# Designing a minibinder for a KOW domain-containing protein

The target was a KOW domain-containing protein from unclassified Euryarchaeota, or possibly one domain of it.

Target sequence: MTALADEIVSLTKGSRYRIESMETRERTKVTKGIFRGYATIGTDDAILVELDESHQELKGKLRLIPLHVVLAVDILEQVPGDAPKVEKHGTMYG

Starting binder sequence: HNYKFKMKESEKELPLKYNGNPVLRVQILAPFKTEEEFEEIAEEFKEIYEEKVKEFDKKGWEPLSASINSFIDKEGKKIAQLVIFFVKKQ

Computed backbone of the complex, before any changes:
């Protein structure tokens, strides 16, 4: 018997997702936008999502969503991924 | 090889894949008290980054991104943080 939840979500940089996350114990939050990469908030790892127009005045802003509160990820628009390179958001020279 | 500051290292595989490949987060932490100490730690972090890239390349990992940040822990201590995300090579 194969469980539908066995599939591991693969995030592609530049693809568009709808992310449902836990905001409080009783409330969820929906984020829609483009996956831009990973970051760490203190001790919590997170994904970076550039908000789309559904977020009104926040369009184009980056939202950090801690991985431990992510409940679901829906693929809205998938693009081919490229090999990653060291990026400027994170002060590292090398 | 001889670093001035005491550092705590950890690594964790993330639950989400990147382009179908596993992602590993490597983290180096060092406490600091002053901005001058932070700047010195950050210089050591740059050397550690280069060492980690070489080390993990031999294990089949490529760097995705890296950052040097700071935060205040639960006890109020200032912590310098190097984070490197690696992706498994195909």
């Amino acid at each position: 018997m194969t469980a539908l939840a066995d599939e591991i979500v693969s995030l592609t940089k530049g693809s568009r997702y709808r992310i449902e996350s836990m905001e409080t114990r009783e409330r969820t939050k929906v984020t829609k936008g483009i996956f831009r990469g990973y970051a760490t908030i203190g001790t919590d790892d997170a994904i970076l999502v550039e908000l789309d127009e559904s977020h009104q005045e926040l369009k184009g802003k980056l939202r950090l969503i801690p991985l431990h509160v992510v409940l679901a990820v829906d693929i809205l628009e998938q693009v081919p991924g490229d090999a990653p390179k060291v990026e400027k958001h994170g002060t590292m020279y090398g | 090889h001889n670093y001035k500051f005491k550092m705590k290292e950890s690594e964790k595989e993330l639950p989400l894949k990147y382009n179908g490949n596993p992602v590993l987060r490597v983290q180096i932490l060092a406490p600091f008290k002053t901005e001058e100490e932070f700047e010195e730690i950050a210089e050591e972090f740059k050397e550690i980054y280069e060492e980690k890239v070489k080390e993990f390349d031999k294990k089949g990992w490529e760097p995705l991104s890296a950052s040097i940040n700071s935060f205040i822990d639960k006890e109020g201590k200032k912590i310098a943080q190097l984070v490197i995300f690696f992706v498994k090579k195909q």

All structures and changes in binding described here were predicted by computer rather than measured.

## Round 1: S65D

The binder's S65, on its third strand, only grazed target Y38. Swapping it for aspartate gave a better predicted binder, which became the running best.

D65 formed a salt bridge with target K13 and a hydrogen bond to the backbone of target Y38. Elsewhere, binder L16, Y18 and P63 gained contacts with target L4, T12 and V86, respectively. The carboxylate's new polar partners probably outweighed any repulsion from nearby target E87.

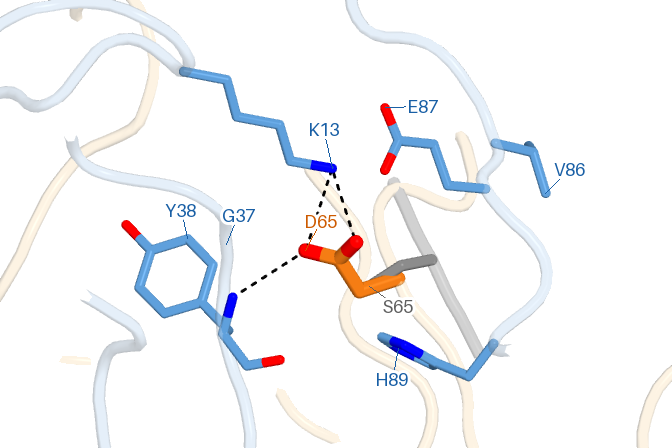
S65D with target K13, G37, Y38 and E87, showing the old side chain in gray, the new one in orange and target residues in blue. Dashes in these pictures mark polar contacts in a single prediction; some don't hold up in repeat predictions, and the text doesn't count them.

## Round 2: K17L + L24R + I48L

Binder K17, in a loop, lay against target S10 and made backbone hydrogen bonds with target V9, L11 and Y38. Binder L24, on the second strand, and I48, in the helix, had no lasting target contact. The variant came out ahead in the prediction, and all three swaps were carried forward.

L17 kept the backbone pairing with target V9 and L11 and touched both I8 and S10, though the bond to Y38 was absent. Binder F85 reached target T40, while binder P15, V23 and P63 lost contacts. Leucine may suit the nonpolar target I8, but no swap could be credited individually.

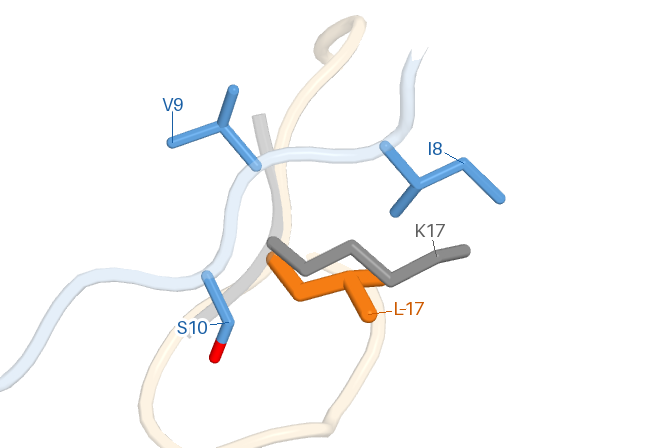
K17L beside target I8, V9 and S10.

## Round 3: L17Q + Y18F + Q27H

In the binder's loop, L17 rested on target I8 and S10, and Y18 on target T12, K13, F35 and Y38. Binder Q27, on the second strand, touched target T43. Predicted affinity fell sharply, and the swaps were dropped.

Q17 and H27 preserved their predecessors' contacts, but F18 held only target K13 and F35. Binder L64 and F85 also lost touch with target K13 and T40, respectively. Removal of the tyrosine hydroxyl may have loosened the fit, although the other swaps could have contributed.

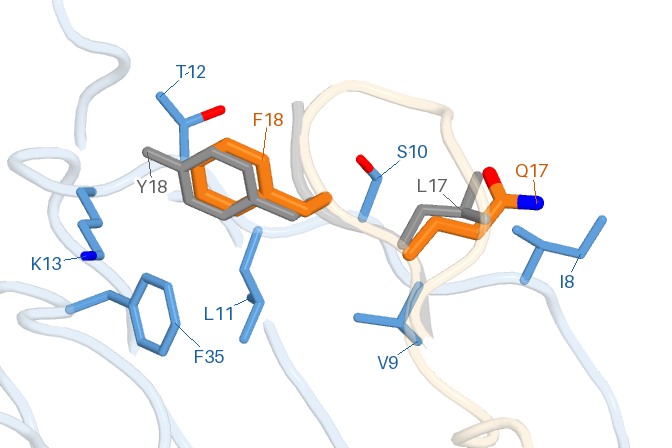
Y18F and L17Q with target I8, S10, T12, K13 and F35.

## Round 4: L14F + Y18W + N19Y

These swaps enlarged three binder loop residues. L14 had contacted target Y38, D45 and L67, Y18 had occupied the patch around target K13 and F35, and N19 had paired its backbone with target L11. The result was a far poorer predicted binder and was discarded.

The model could not place it reliably, leaving no new contacts to interpret. The added bulk may have crowded a closely fitted loop.

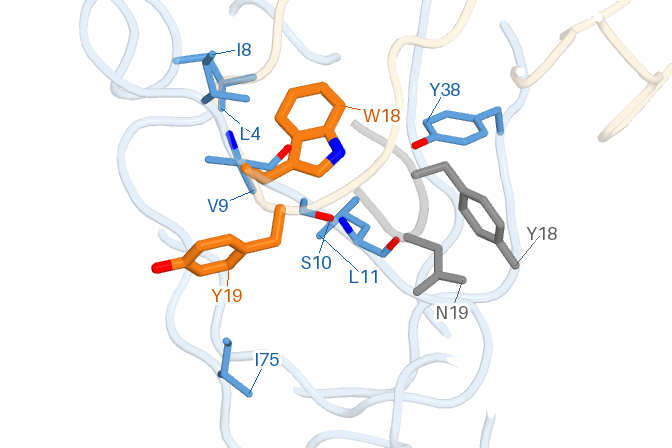
Y18W and N19Y laid onto the earlier design's pose, near target V9, S10, L11 and Y38.

## Round 5: N69H

N69, on the binder's third strand, made only glancing contact with target T40. With histidine there, predicted binding was essentially unchanged, and the running best kept its asparagine.

H69 found no stable partner on the target, suggesting that this position contributed little with either side chain.

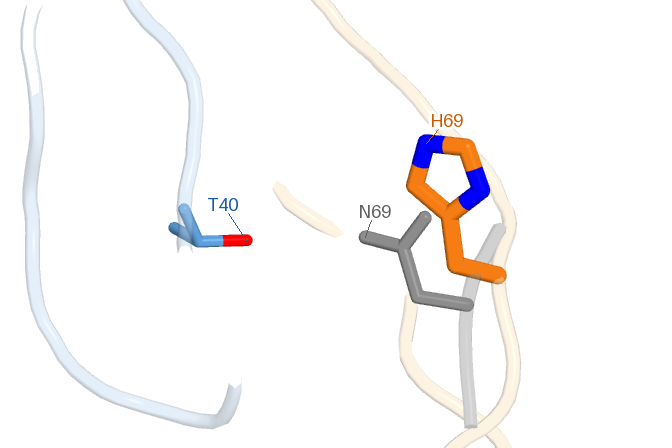
N69H near target T40.

## Round 6: D65S

This swap reverted binder D65, which formed the salt bridge to target K13, lay against G37 and hydrogen-bonded to the backbone of Y38. Predicted binding was much weaker, so aspartate stayed.

Serine again merely brushed target Y38. Binder L64 lost its hold on target K13, and binder Y18 parted from target T12. Together with round 1, this suggested that the carboxylate both supplied its own interactions and steadied those nearby.

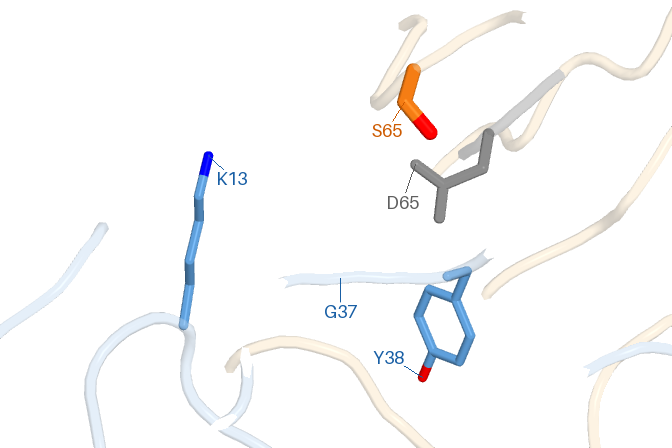
D65S with target K13, G37 and Y38.

## Round 7: N19D + D65S + F71Y

Binder N19 shared a backbone hydrogen bond with target L11. On the binder's third strand, D65 engaged target K13, G37 and Y38, and F71 covered target G42 and T43. The combination came out far behind in the prediction and was set aside.

D19 retained the backbone pairing, touched target T12 and bonded to the backbone of target K13. However, S65 had no lasting contact, and Y71 only skimmed target T43. Since D65S alone had caused a large decline, it could explain this one, leaving the other swaps' effects uncertain.

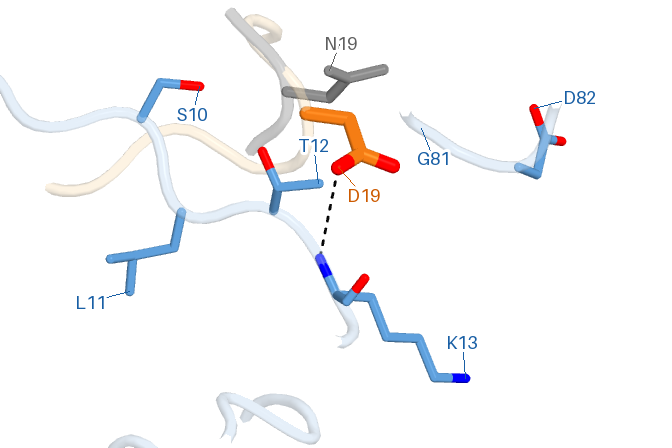
N19D beside target S10, L11, T12 and K13.

## Round 8: N19T

The binder's loop residue N19 met the target only through its backbone bond with L11. Threonine made the design much less likely to bind, by the model, and was not kept.

No dependable arrangement of the complex emerged. Asparagine tolerates backbone angles that β-branched threonine disfavors, so the swap may have distorted the turn that presented the loop to the target.

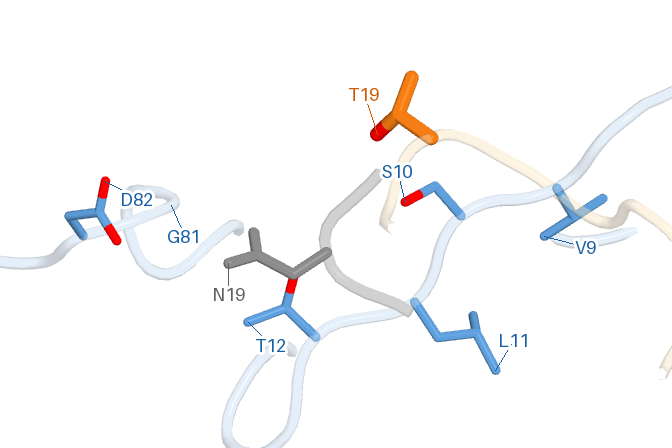
N19T laid onto the earlier design's pose, with target S10, L11, T12 and G81.

## Round 9: F85K

F85, on the binder's fourth strand, lay across target Y38, A39 and T40. Predicted affinity fell steeply with lysine, and the running best stood.

The variant's position on the target was uncertain. A flexible, charged side chain was probably a poor substitute for a flat, nonpolar ring against this target strand.

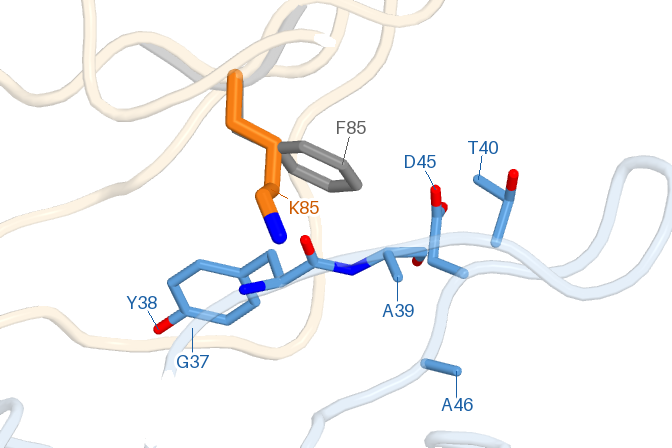
F85K laid onto the earlier design's pose, near target Y38, A39, T40 and D45.

## Round 10: F85L

The same binder ring, resting on target Y38, A39 and T40, was next replaced by leucine. This was a much poorer predicted binder, and phenylalanine was retained.

Again the model settled on no trustworthy placement. Because leucine is also nonpolar, the two swaps at this position suggested that hydrophobicity alone was insufficient and that the ring's size or flat face mattered.

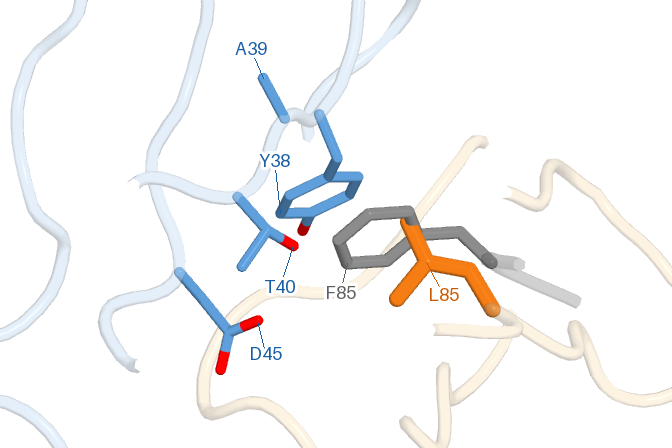
F85L with target Y38, A39, T40 and D45.

## Round 11: L16W

L16, in the binder's loop, touched target V9 and L67. Predicted affinity rose with tryptophan, and the swap joined the running best.

W16 kept those partners and extended to target L11, I47, V70 and V73. Nearby, binder P15 regained contact with target L67 as binder L14 lost it. The broad indole ring probably filled a hydrophobic pocket that leucine had only partly occupied.

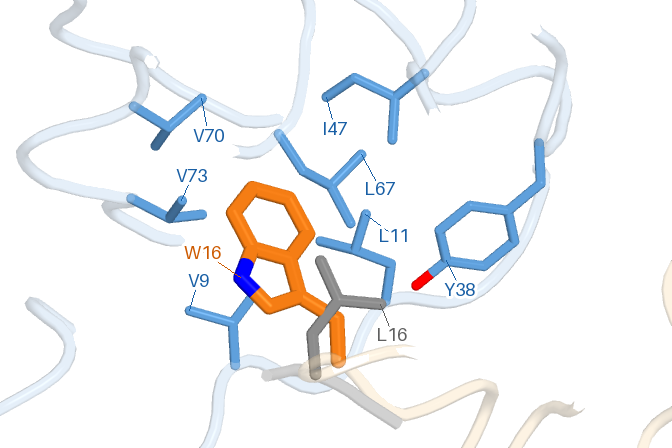
L16W among target V9, L11, I47, L67, V70 and V73.

## Round 12: K88E

K88, on the binder's fourth strand, had no persistent contact with the target. Reversing its charge left predicted binding far weaker, so lysine remained.

E88 did not engage the target either. Binder N19 gained a backbone hydrogen bond to target S10, and binder Q27 lost target T43, but these small shifts did not explain so large a decline.

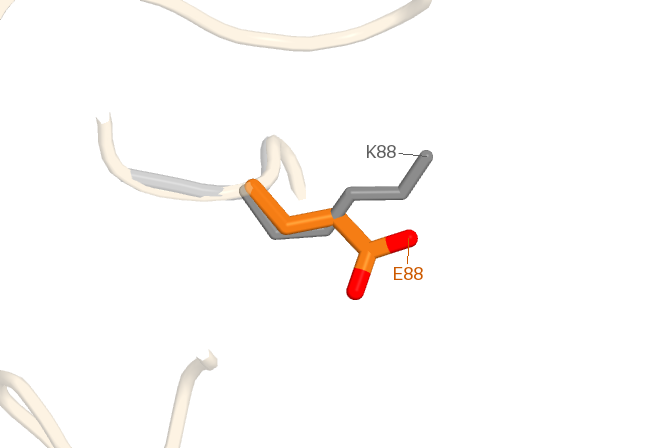
K88E, with no target residue close enough to be drawn.

## Round 13: W16F + L17K + K77N

Binder W16 occupied the target's hydrophobic pocket, and its neighbor L17 lay along target I8 and S10. K77, on the binder's fourth strand, had no regular target partner. The variant came out behind in the prediction and was not adopted.

F16 kept target V9, L11, L67 and V70 and added Y38, but no longer reached I47 or V73. K17 preserved leucine's contacts, and N77 stayed unengaged. Less complete filling by the smaller ring was a plausible cause, though that swap was not tested alone.

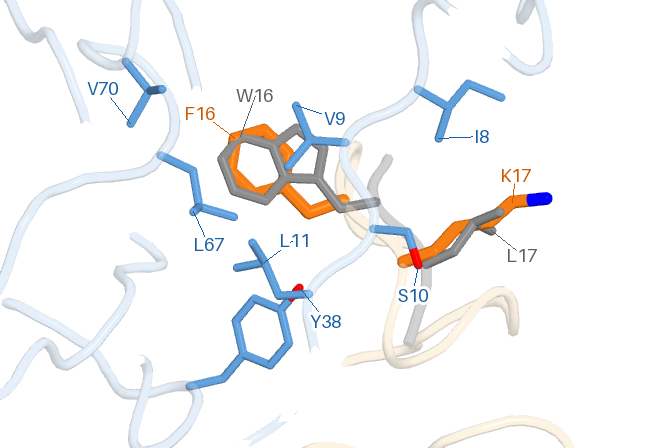
W16F and L17K with target I8, V9, S10, L11, Y38, L67 and V70.

## Round 14: Y18I

The binder's loop residue Y18 now sat against target T12, K13 and F35. By the model, the isoleucine variant was far less likely to bind, and tyrosine stayed.

The complex could not be modelled with confidence. A shorter, branched side chain probably could not reproduce the ring's fit against target F35 and the hydrocarbon portion of K13.

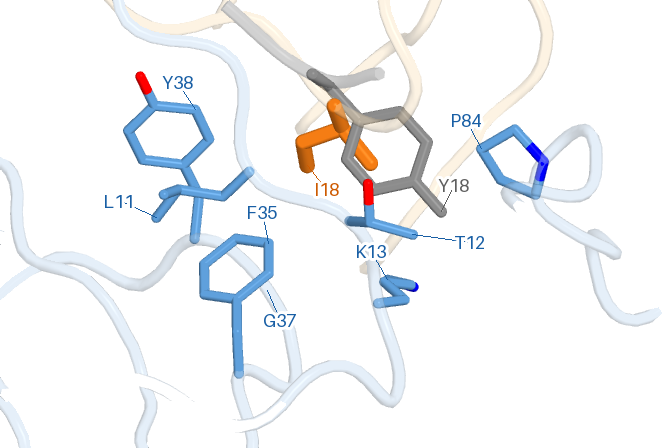
Y18I near target T12, K13, F35 and Y38.

## Round 15: L17I + Y18D + I68T

Binder L17 touched target I8 and S10 while pairing with the V9 and L11 backbone, and binder Y18 contacted target T12, K13 and F35. I68, on the binder's third strand, had no sustained contact. Predicted affinity dropped greatly, and none of the swaps was kept.

There was no reliable complex to inspect. Replacing the ring at position 18 with a small, charged group was a likely contributor, in keeping with round 14, but its effect could not be separated from the others.

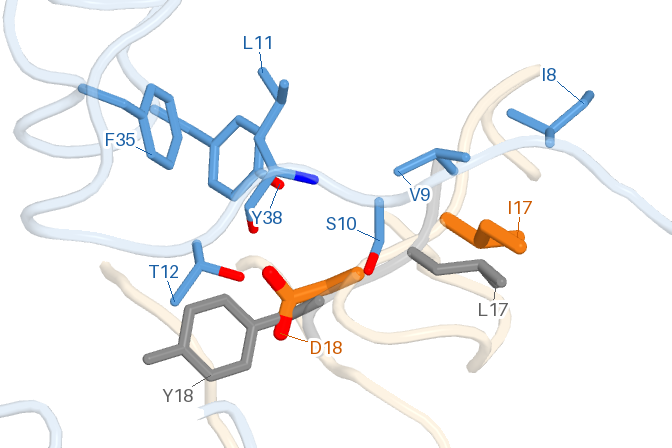
L17I and Y18D with target I8, S10, T12 and F35.

## Round 16: A66M

A66, on the binder's third strand, made no consistent target contact. Methionine gave a poorer predicted binder, leaving the running best unchanged.

M66 gained no stable partner, and binder Q27 lost its contact with target T43. The contacts offered no clear explanation for the decline.

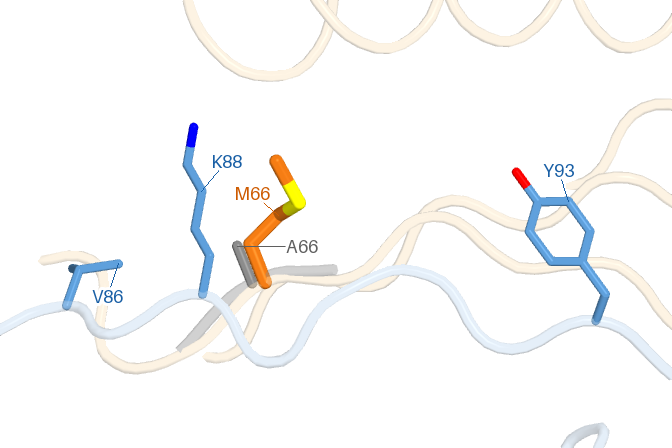
A66M with target V86, K88 and Y93.

## The final design

The best design overall came from round 11 and carried L16W + K17L + L24R + I48L + S65D. It was a far better predicted binder than the starting design, and its interface was modelled with confidence.

Final binder sequence: HNYKFKMKESEKELPWLYNGNPVRRVQILAPFKTEEEFEEIAEEFKELYEEKVKEFDKKGWEPLDASINSFIDKEGKKIAQLVIFFVKKQ

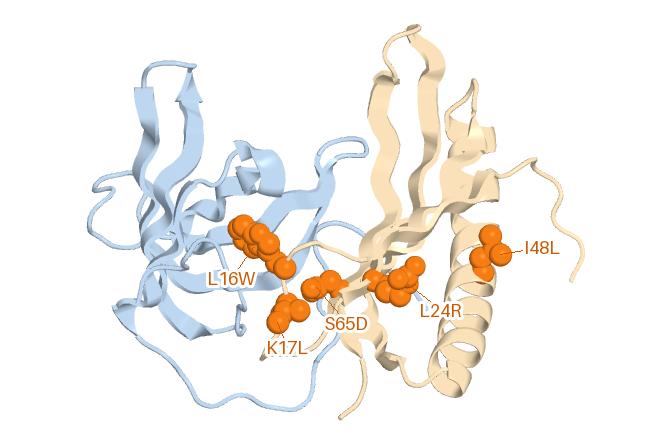
The whole final complex, with the target in pale blue, the binder in pale orange and side chains that differ from the start as orange spheres.

## What this target wants from a binder

The predictions favored a binder loop whose backbone, at positions 17 and 19, paired with target V9 and L11. Within that loop they favored tryptophan at 16 for the pocket lined by target V9, L11, I47, L67, V70 and V73, tyrosine at 18 against target T12, K13 and F35, and asparagine at 19, perhaps for the turn's shape. Leucine at 17 was compatible with this arrangement, although its own benefit was never isolated.

On the binder's strands, the predictions favored aspartate at 65, to meet target K13 and the Y38 backbone, and phenylalanine at 85, across target Y38 to T40. Salt bridges from binder K12 and R25 to target D45, and the contact of binder F71 with target G42 and T43, extended the modelled interface but were not probed individually.

The single swaps to avoid, by the model, were isoleucine at binder position 18, threonine at 19, serine at 65, and lysine or leucine at 85. K88E and A66M also weakened predicted binding, so even positions without a lasting target contact could not be assumed free to change.